The target was a lipoprotein from Bacteroidota, possibly a single domain of it: MKKIALFAFTSALFLASCTGTCDCDYLVDSYTSTPVDGYVLNSSATIAEDTCLDAGVIDTSYSGGGAFMTVARVECP

The starting binder was a nanobody (VHH), numbered sequentially along its chain: QVQLQESGGGLVQAGGSLRLSCAASGSISYFAFADWDRQAPGKQRELVATIMYNDDLYYADSVKGRFTISRDNAKNTVYLQMNSLKPEDTAVYYCNALYFIRGLPAGHYWGQGTQVTVSS

Predicted complex (target, then binder):
């Protein structure tokens, strides 16, 4: 039946979609402001692994009157 | 969602002390930082103190040596110990924090504020 061929193509695409794992890391980078170099990375912490979030910067926050900058981001392989 | 609740405000005479608390509720997976701000009537909100995830600290010059920020991770609570209070410290004090909850985007959370009144 033609439905079986269409279903097989759809199933193959669906199975490829369904076999993908969420393999992105959710990280928090902490920066300290310096007079010469601006914000310098102080630390990076992985707060979640195997997330299903889109890659990129989620949030940038300033604290300590600008002495500190915190960046939340998602990084994918 | 994280909810923040400030407490510990009140009326105190100059030279007195108060301890403010900012308790966070929710399934917090990571603490990035917390700030105490204050806003006096007719004035802009100003930063008072910051505590970072690694216990790095910031204090406004007007409170340095009198106020101490601290935290208790087991209770998800940030404190502001205020000593040698002056009438100029009269304001609504707000906490805000950057917390992460597993499975949710990063969020800034603000408390509702607690009134501190310092009488002469």
């Amino acid at each position: 039946m033609k439905k079986i061929a269409l279903f097989a193509f759809t199933s193959a695409l669906f199975l490829a979609s369904c076999t993908g794992t969420c393999d992105c890391d959710y990280l928090v980078d902490s920066y300290t402001s310096t007079p010469v170099d601006g914000y310098v990375l102080n630390s990076s912490a992985t707060i979640a692994e195997d997330t299903c979030l889109d890659a990129g910067v989620i949030d940038t926050s300033y604290s300590g009157g600008g002495a500190f900058m915190t960046v939340a981001r998602v990084e994918c392989p | 969602q994280v909810q923040l609740q400030e407490s510990g405000g009140g009326l105190v005479q100059a030279g007195g002390s108060l301890r403010l608390s900012c308790a966070a509720s929710g399934s917090i997976s990571y603490f990035a930082f917390a700030d105490w701000d204050r806003q006096a009537p007719g004035k802009q909100r100003e930063l008072v103190a910051t505590i970072m995830y690694n216990d790095d600290l910031y204090y406004a010059d007007s409170v340095k040596g009198r106020f101490t920020i601290s935290r208790d991770n087991a209770k998800n609570t940030v404190y502001l110990q205020m000593n040698s209070l002056k009438p100029e410290d009269t304001a609504v004090y707000y906490c805000n924090a950057l917390y992460f909850i597993r499975g949710l985007p990063a969020g800034h959370y603000w408390g509702q504020g607690t009134q501190v009144t310092v009488s002469s």

Every structure described here, and every gain or loss, was estimated by computation rather than measured.

The first variant, A32V+A106L, scored above the starting design and became the incumbent. In CDR1, A32 had only grazed target T70, whereas the branched valine packed against target V28. In CDR3, A106 had made a backbone hydrogen bond to target Y26; L106 lost it and lay lightly against target Y26, D59 and A72. Binder Y53 gained packing on target V28 and hydrogen bonds to the backbone of V28 and S30, while binder L98 and F100 lost some packing. A closer fit around target V28 may have helped, but neither substitution was tested alone.

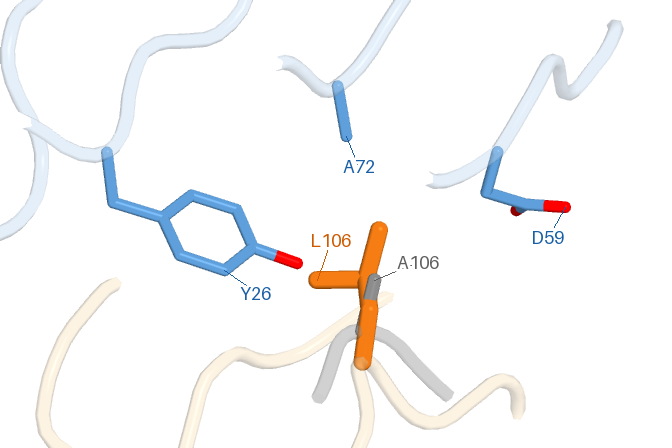
A106L is shown with target Y26, D59 and A72, with the old side chain in gray, the new one in orange and target residues in blue. Each close-up shows one of several predicted models, with close polar atoms joined by dashes; the discussion ignores those that don't recur across predictions.

Y53I, in CDR2, was strongly disfavored by the calculation. The tyrosine had rested on target V28, S30 and A45, with hydrogen bonds to the S43 side chain and the backbone of V28, S30 and S43. The isoleucine variant could not be placed reliably on the target. Isoleucine is hydrophobic but has neither a flat ring nor a hydroxyl, and this partly polar strand surface probably called for both.

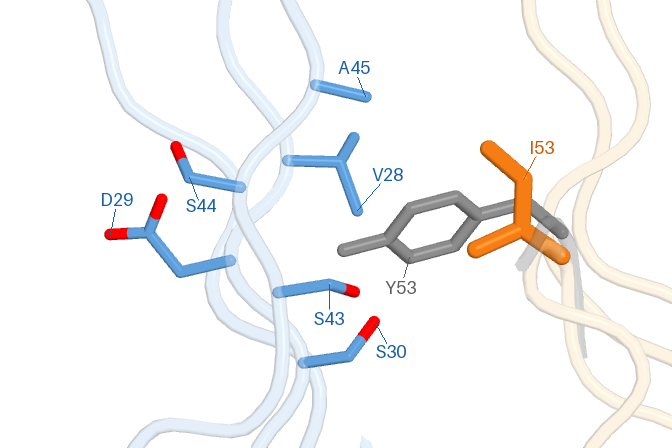
Y53I is shown with target V28, D29, S30, S43, S44 and A45.

L106F scored below the incumbent. Where the CDR3 leucine had made only glancing contact, phenylalanine packed against target V28, D59, T70, V71 and A72. The contacts did not explain the drop, and the broader footprint was not enough to make a better design. L106 was retained.

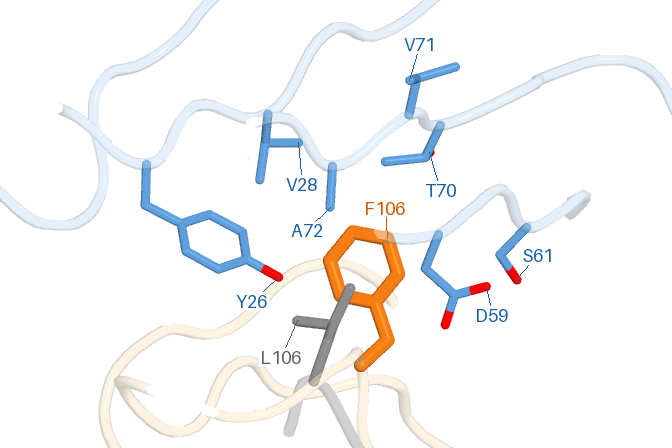
L106F is shown with target Y26, V28, D59, S61, T70, V71 and A72.

The calculation favored P105R, which was carried forward. Neither proline nor arginine at this CDR3 position held a lasting contact with the target, but the neighbors changed. Binder L104 gained packing on target Y26 and A48, binder F100 exchanged target A48 for V28, and binder R102 lost a hydrogen bond to the backbone of target E49. Proline restricts the backbone, so replacing it may have let the loop settle its hydrophobic side chains more comfortably.

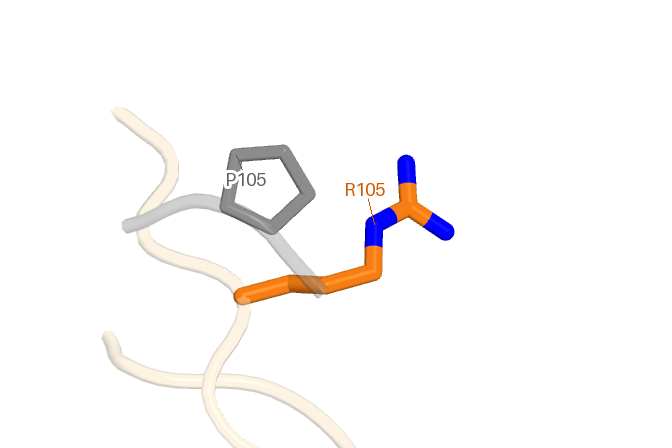
P105R is shown with no target residue close enough to be drawn.

With H108E, also in CDR3, the design scored far below the incumbent. Neither side chain engaged the target consistently, and the only contact lost was between binder Y58 and target A67. The added negative charge might have disturbed the loop or been unwelcome near an acidic target, but the contacts offered little explanation for so large a fall.

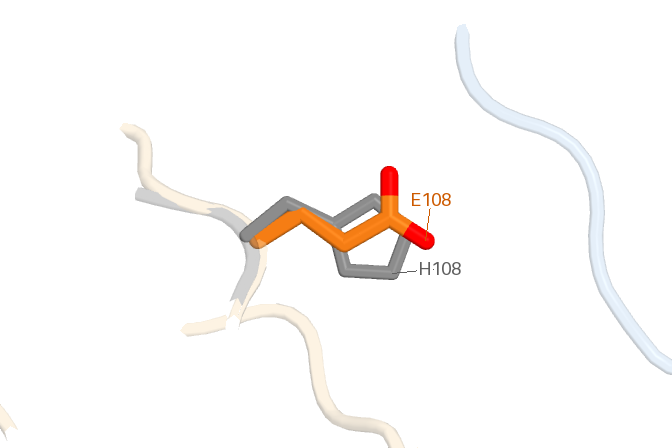
H108E is shown with no target residue within drawing range.

M52F was heavily disfavored. The CDR2 methionine had packed against target F68, and after the substitution no dependable binding arrangement was predicted. Aromatic rings often pair well, but methionine can bend to follow a surface, and the wider, stiffer phenylalanine may not have fitted the same space.

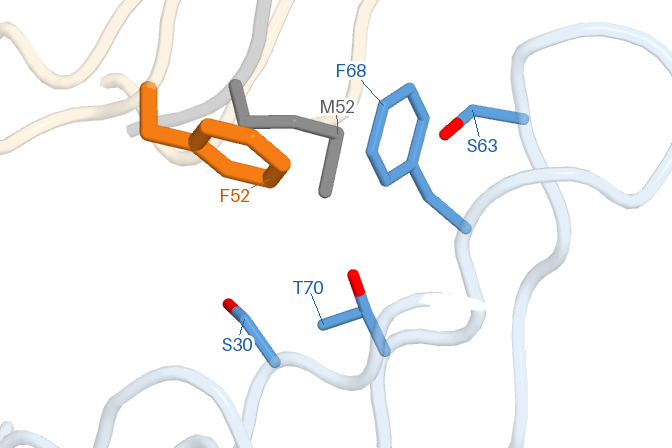
M52F is shown with target S30, S63, F68 and T70.

T50Y, nearby in CDR2, scored far below the incumbent. Threonine had hydrogen-bonded to the backbone of target G64 and packed against G64 and F68; with tyrosine, the position of the binder became uncertain. A glycine in a loop lets a partner come very close to its backbone. Tyrosine kept a hydroxyl but carried it much farther out, probably too far for such a close approach.

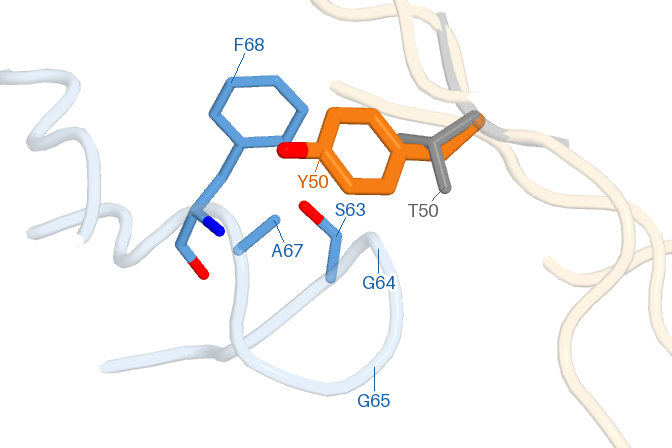
T50Y, laid onto the earlier design's pose, is shown with target S63, G64, G65, A67 and F68.

The calculation strongly disfavored N54P+L98I. In CDR2, N54 had hydrogen-bonded to target S43, while L98 in CDR3 had just brushed target S61. The variant yielded no trustworthy model of the complex. Proline removed the side-chain amide and could have distorted CDR2, and isoleucine added branching next to the backbone. Either substitution, or both, could have been responsible.

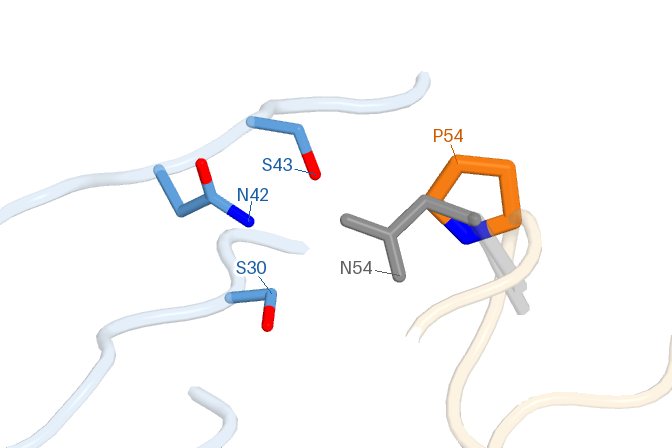
N54P, laid onto the earlier design's pose, is shown with target S30, N42 and S43.

F33S+N54Q scored far lower than the incumbent. The F33 ring in CDR1 had covered target S61, S63 and T70, whereas serine offered only a hydrogen bond to S63. The longer Q54 lost the hydrogen bond to target S43 and merely skimmed S43, S44 and A45. Binder T50 also let go of target G64, and binder D56 lost its packing on target F68. New CDR3 contacts with target Y26, Y62 and A72 evidently did not compensate. This suggested that the CDR1 and CDR2 contacts were hard to replace, although the two substitutions could not be separated.

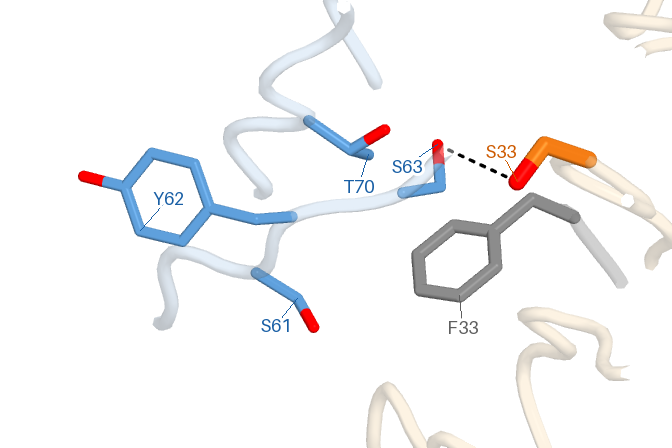
F33S is shown with target S61, Y62, S63 and T70.

D35L, in CDR1, was disfavored by a wide margin. Aspartate had sat against target S63 and hydrogen-bonded to the backbone of G64. With leucine, the calculation found no convincing placement for the binder. Leucine has a similar branched outline but its side chain cannot accept a hydrogen bond, so it may have left the backbone of the target loop without a polar partner.

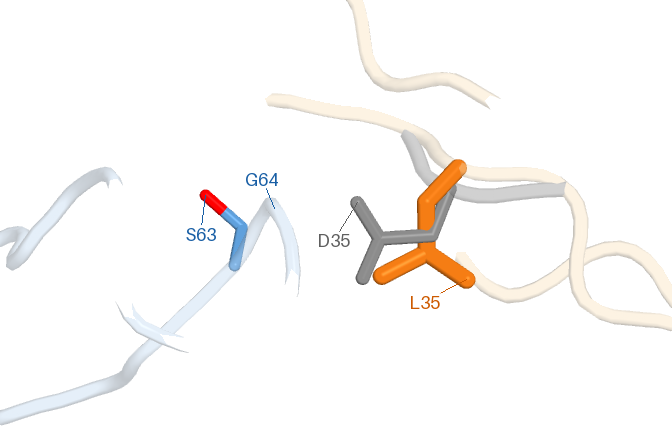
D35L, laid onto the earlier design's pose, is shown with target S63 and G64.

The variant V32W+Y53T scored far below the incumbent. V32 had been in light contact with target V28 and T70, and Y53 had supplied packing and hydrogen bonds around target V28, S30 and S43. No reliable complex emerged. Tryptophan may have been too bulky, and threonine too short to put its hydroxyl where tyrosine's had been. The result agreed with Y53I, but it did not isolate either substitution.

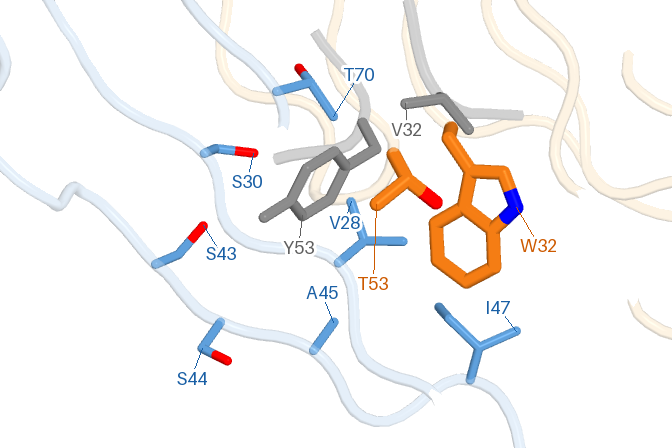
V32W+Y53T is shown with target V28, S30, S43, S44, A45, I47 and T70.

L98S was disfavored by the calculation. The leucine had only just reached target S61, and serine made no persistent contact with the target. So faint a contact seemed an incomplete explanation; the hydrophobic bulk of leucine may also have supported the base of CDR3.

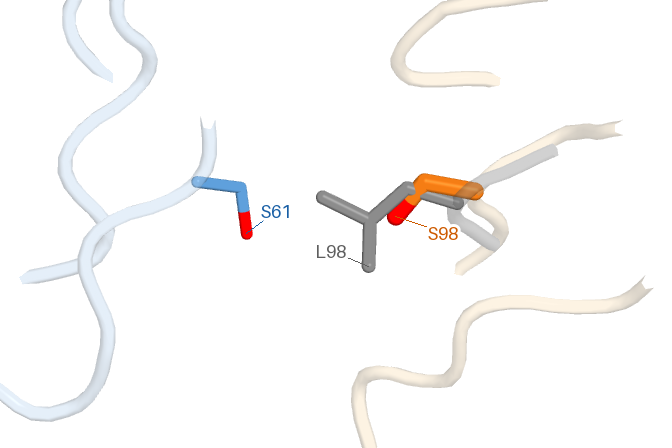
L98S is shown with target S61.

L104F, in CDR3, left the design scoring far below the incumbent. Phenylalanine packed against target Y26 and A48, just as leucine had, while binder Y58 lost its contact with target A67. The larger ring might have altered how the binder sat, but the local contacts did not account for the size of the loss.

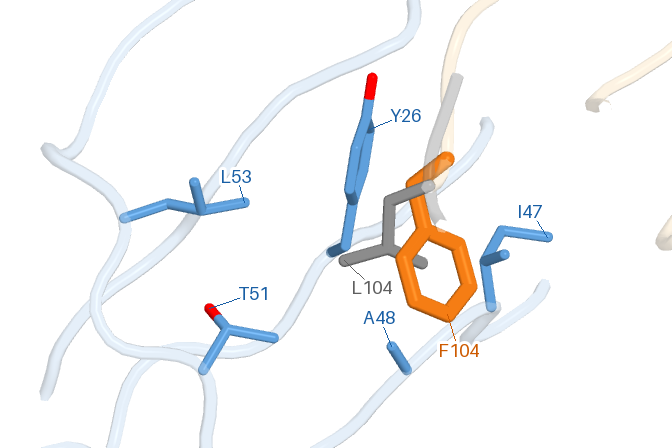
L104F is shown with target Y26, I47, A48, T51 and L53.

F100L scored above the incumbent and took its place. The smaller CDR3 side chain kept the packing on target Y26 and I47 but gave up V28, against which binder V32 now packed. Binder L104 moved off target A48 and onto the target loop residues T51 and L53. Leucine appeared to preserve the useful hydrophobic contact while leaving its neighbors room to fit better.

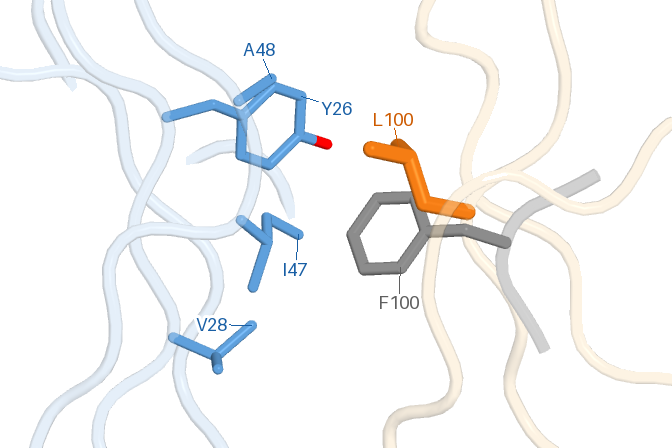
F100L is shown with target Y26, V28, I47 and A48.

The calculation heavily disfavored F33L. Phenylalanine had lain across target S61 and S63, but leucine made only slight contact with S63 and T70, and the binder shifted on the target. Binder V32 lost target V28, and binder T50 lost both its packing and its hydrogen bond at target G64. Fresh packing by binder L98 and L100 did not make up for this. Taken with the variant containing F33S, the result suggested that a broad ring over these small serines helped to set the binder's orientation.

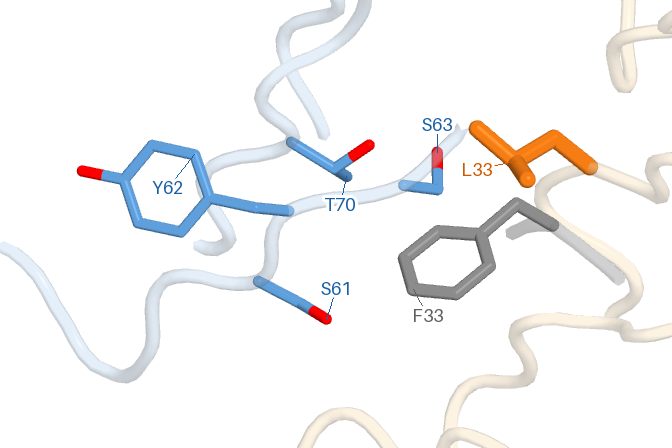
F33L is shown with target S61, Y62, S63 and T70.

V32H scored far below the incumbent. Valine had packed against target V28, and the histidine variant could not be modelled on the target with confidence. A larger, polar ring was probably a poor match for that small hydrophobic contact, a reading consistent with the earlier variant that put bulky tryptophan here.

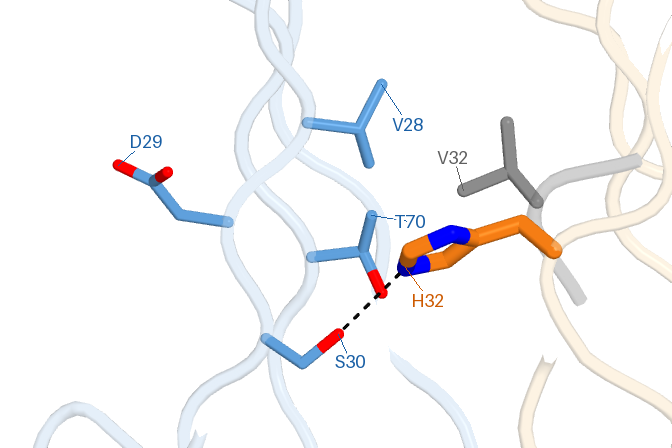
V32H is shown with target V28, D29, S30 and T70.

The best design overall carried A32V+F100L+P105R+A106L. It scored far above the starting design, and its interface was predicted with confidence.

Its sequence was: QVQLQESGGGLVQAGGSLRLSCAASGSISYFVFADWDRQAPGKQRELVATIMYNDDLYYADSVKGRFTISRDNAKNTVYLQMNSLKPEDTAVYYCNALYLIRGLRLGHYWGQGTQVTVSS

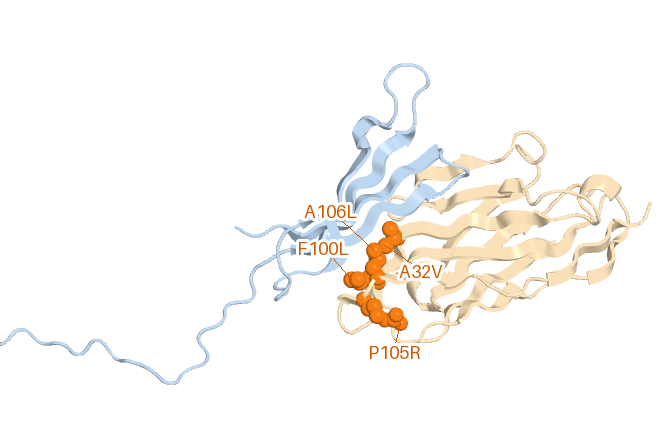
The whole final complex is shown with the target in pale blue, the binder in pale orange and the side chains that differ from the start as orange spheres.

Against this target, the predictions favored keeping a closely fitted set of CDR1 and CDR2 side chains. Binder Y53 supplied a ring and hydrogen bonds to the strands around target V28, S30, S43 and A45, and binder F33 laid an aromatic face over target S61 and S63. Short polar residues, binder D35 and T50, suited the backbone of target G64, while the flexible binder M52 suited target F68. Binder N54 and D56 added hydrogen bonds to target S43 and N42, respectively, and binder Y30, L47 and Y58 added packing, although none of these was varied on its own.

Elsewhere, the predictions favored aliphatic side chains of moderate size: binder V32 against target V28, L100 against target Y26 and I47, L104 against target T51 and L53, and L106 against target D59. They also preferred arginine to proline at binder position 105, histidine to glutamate at 108 and leucine to serine at 98, despite little or no direct contact there. The changes to avoid, by these calculations, were removing the rings at binder positions 33 and 53, giving up the short hydrogen-bonding side chains at 35 and 50, and placing aromatic rings at 32, 52, 100, 104 or 106.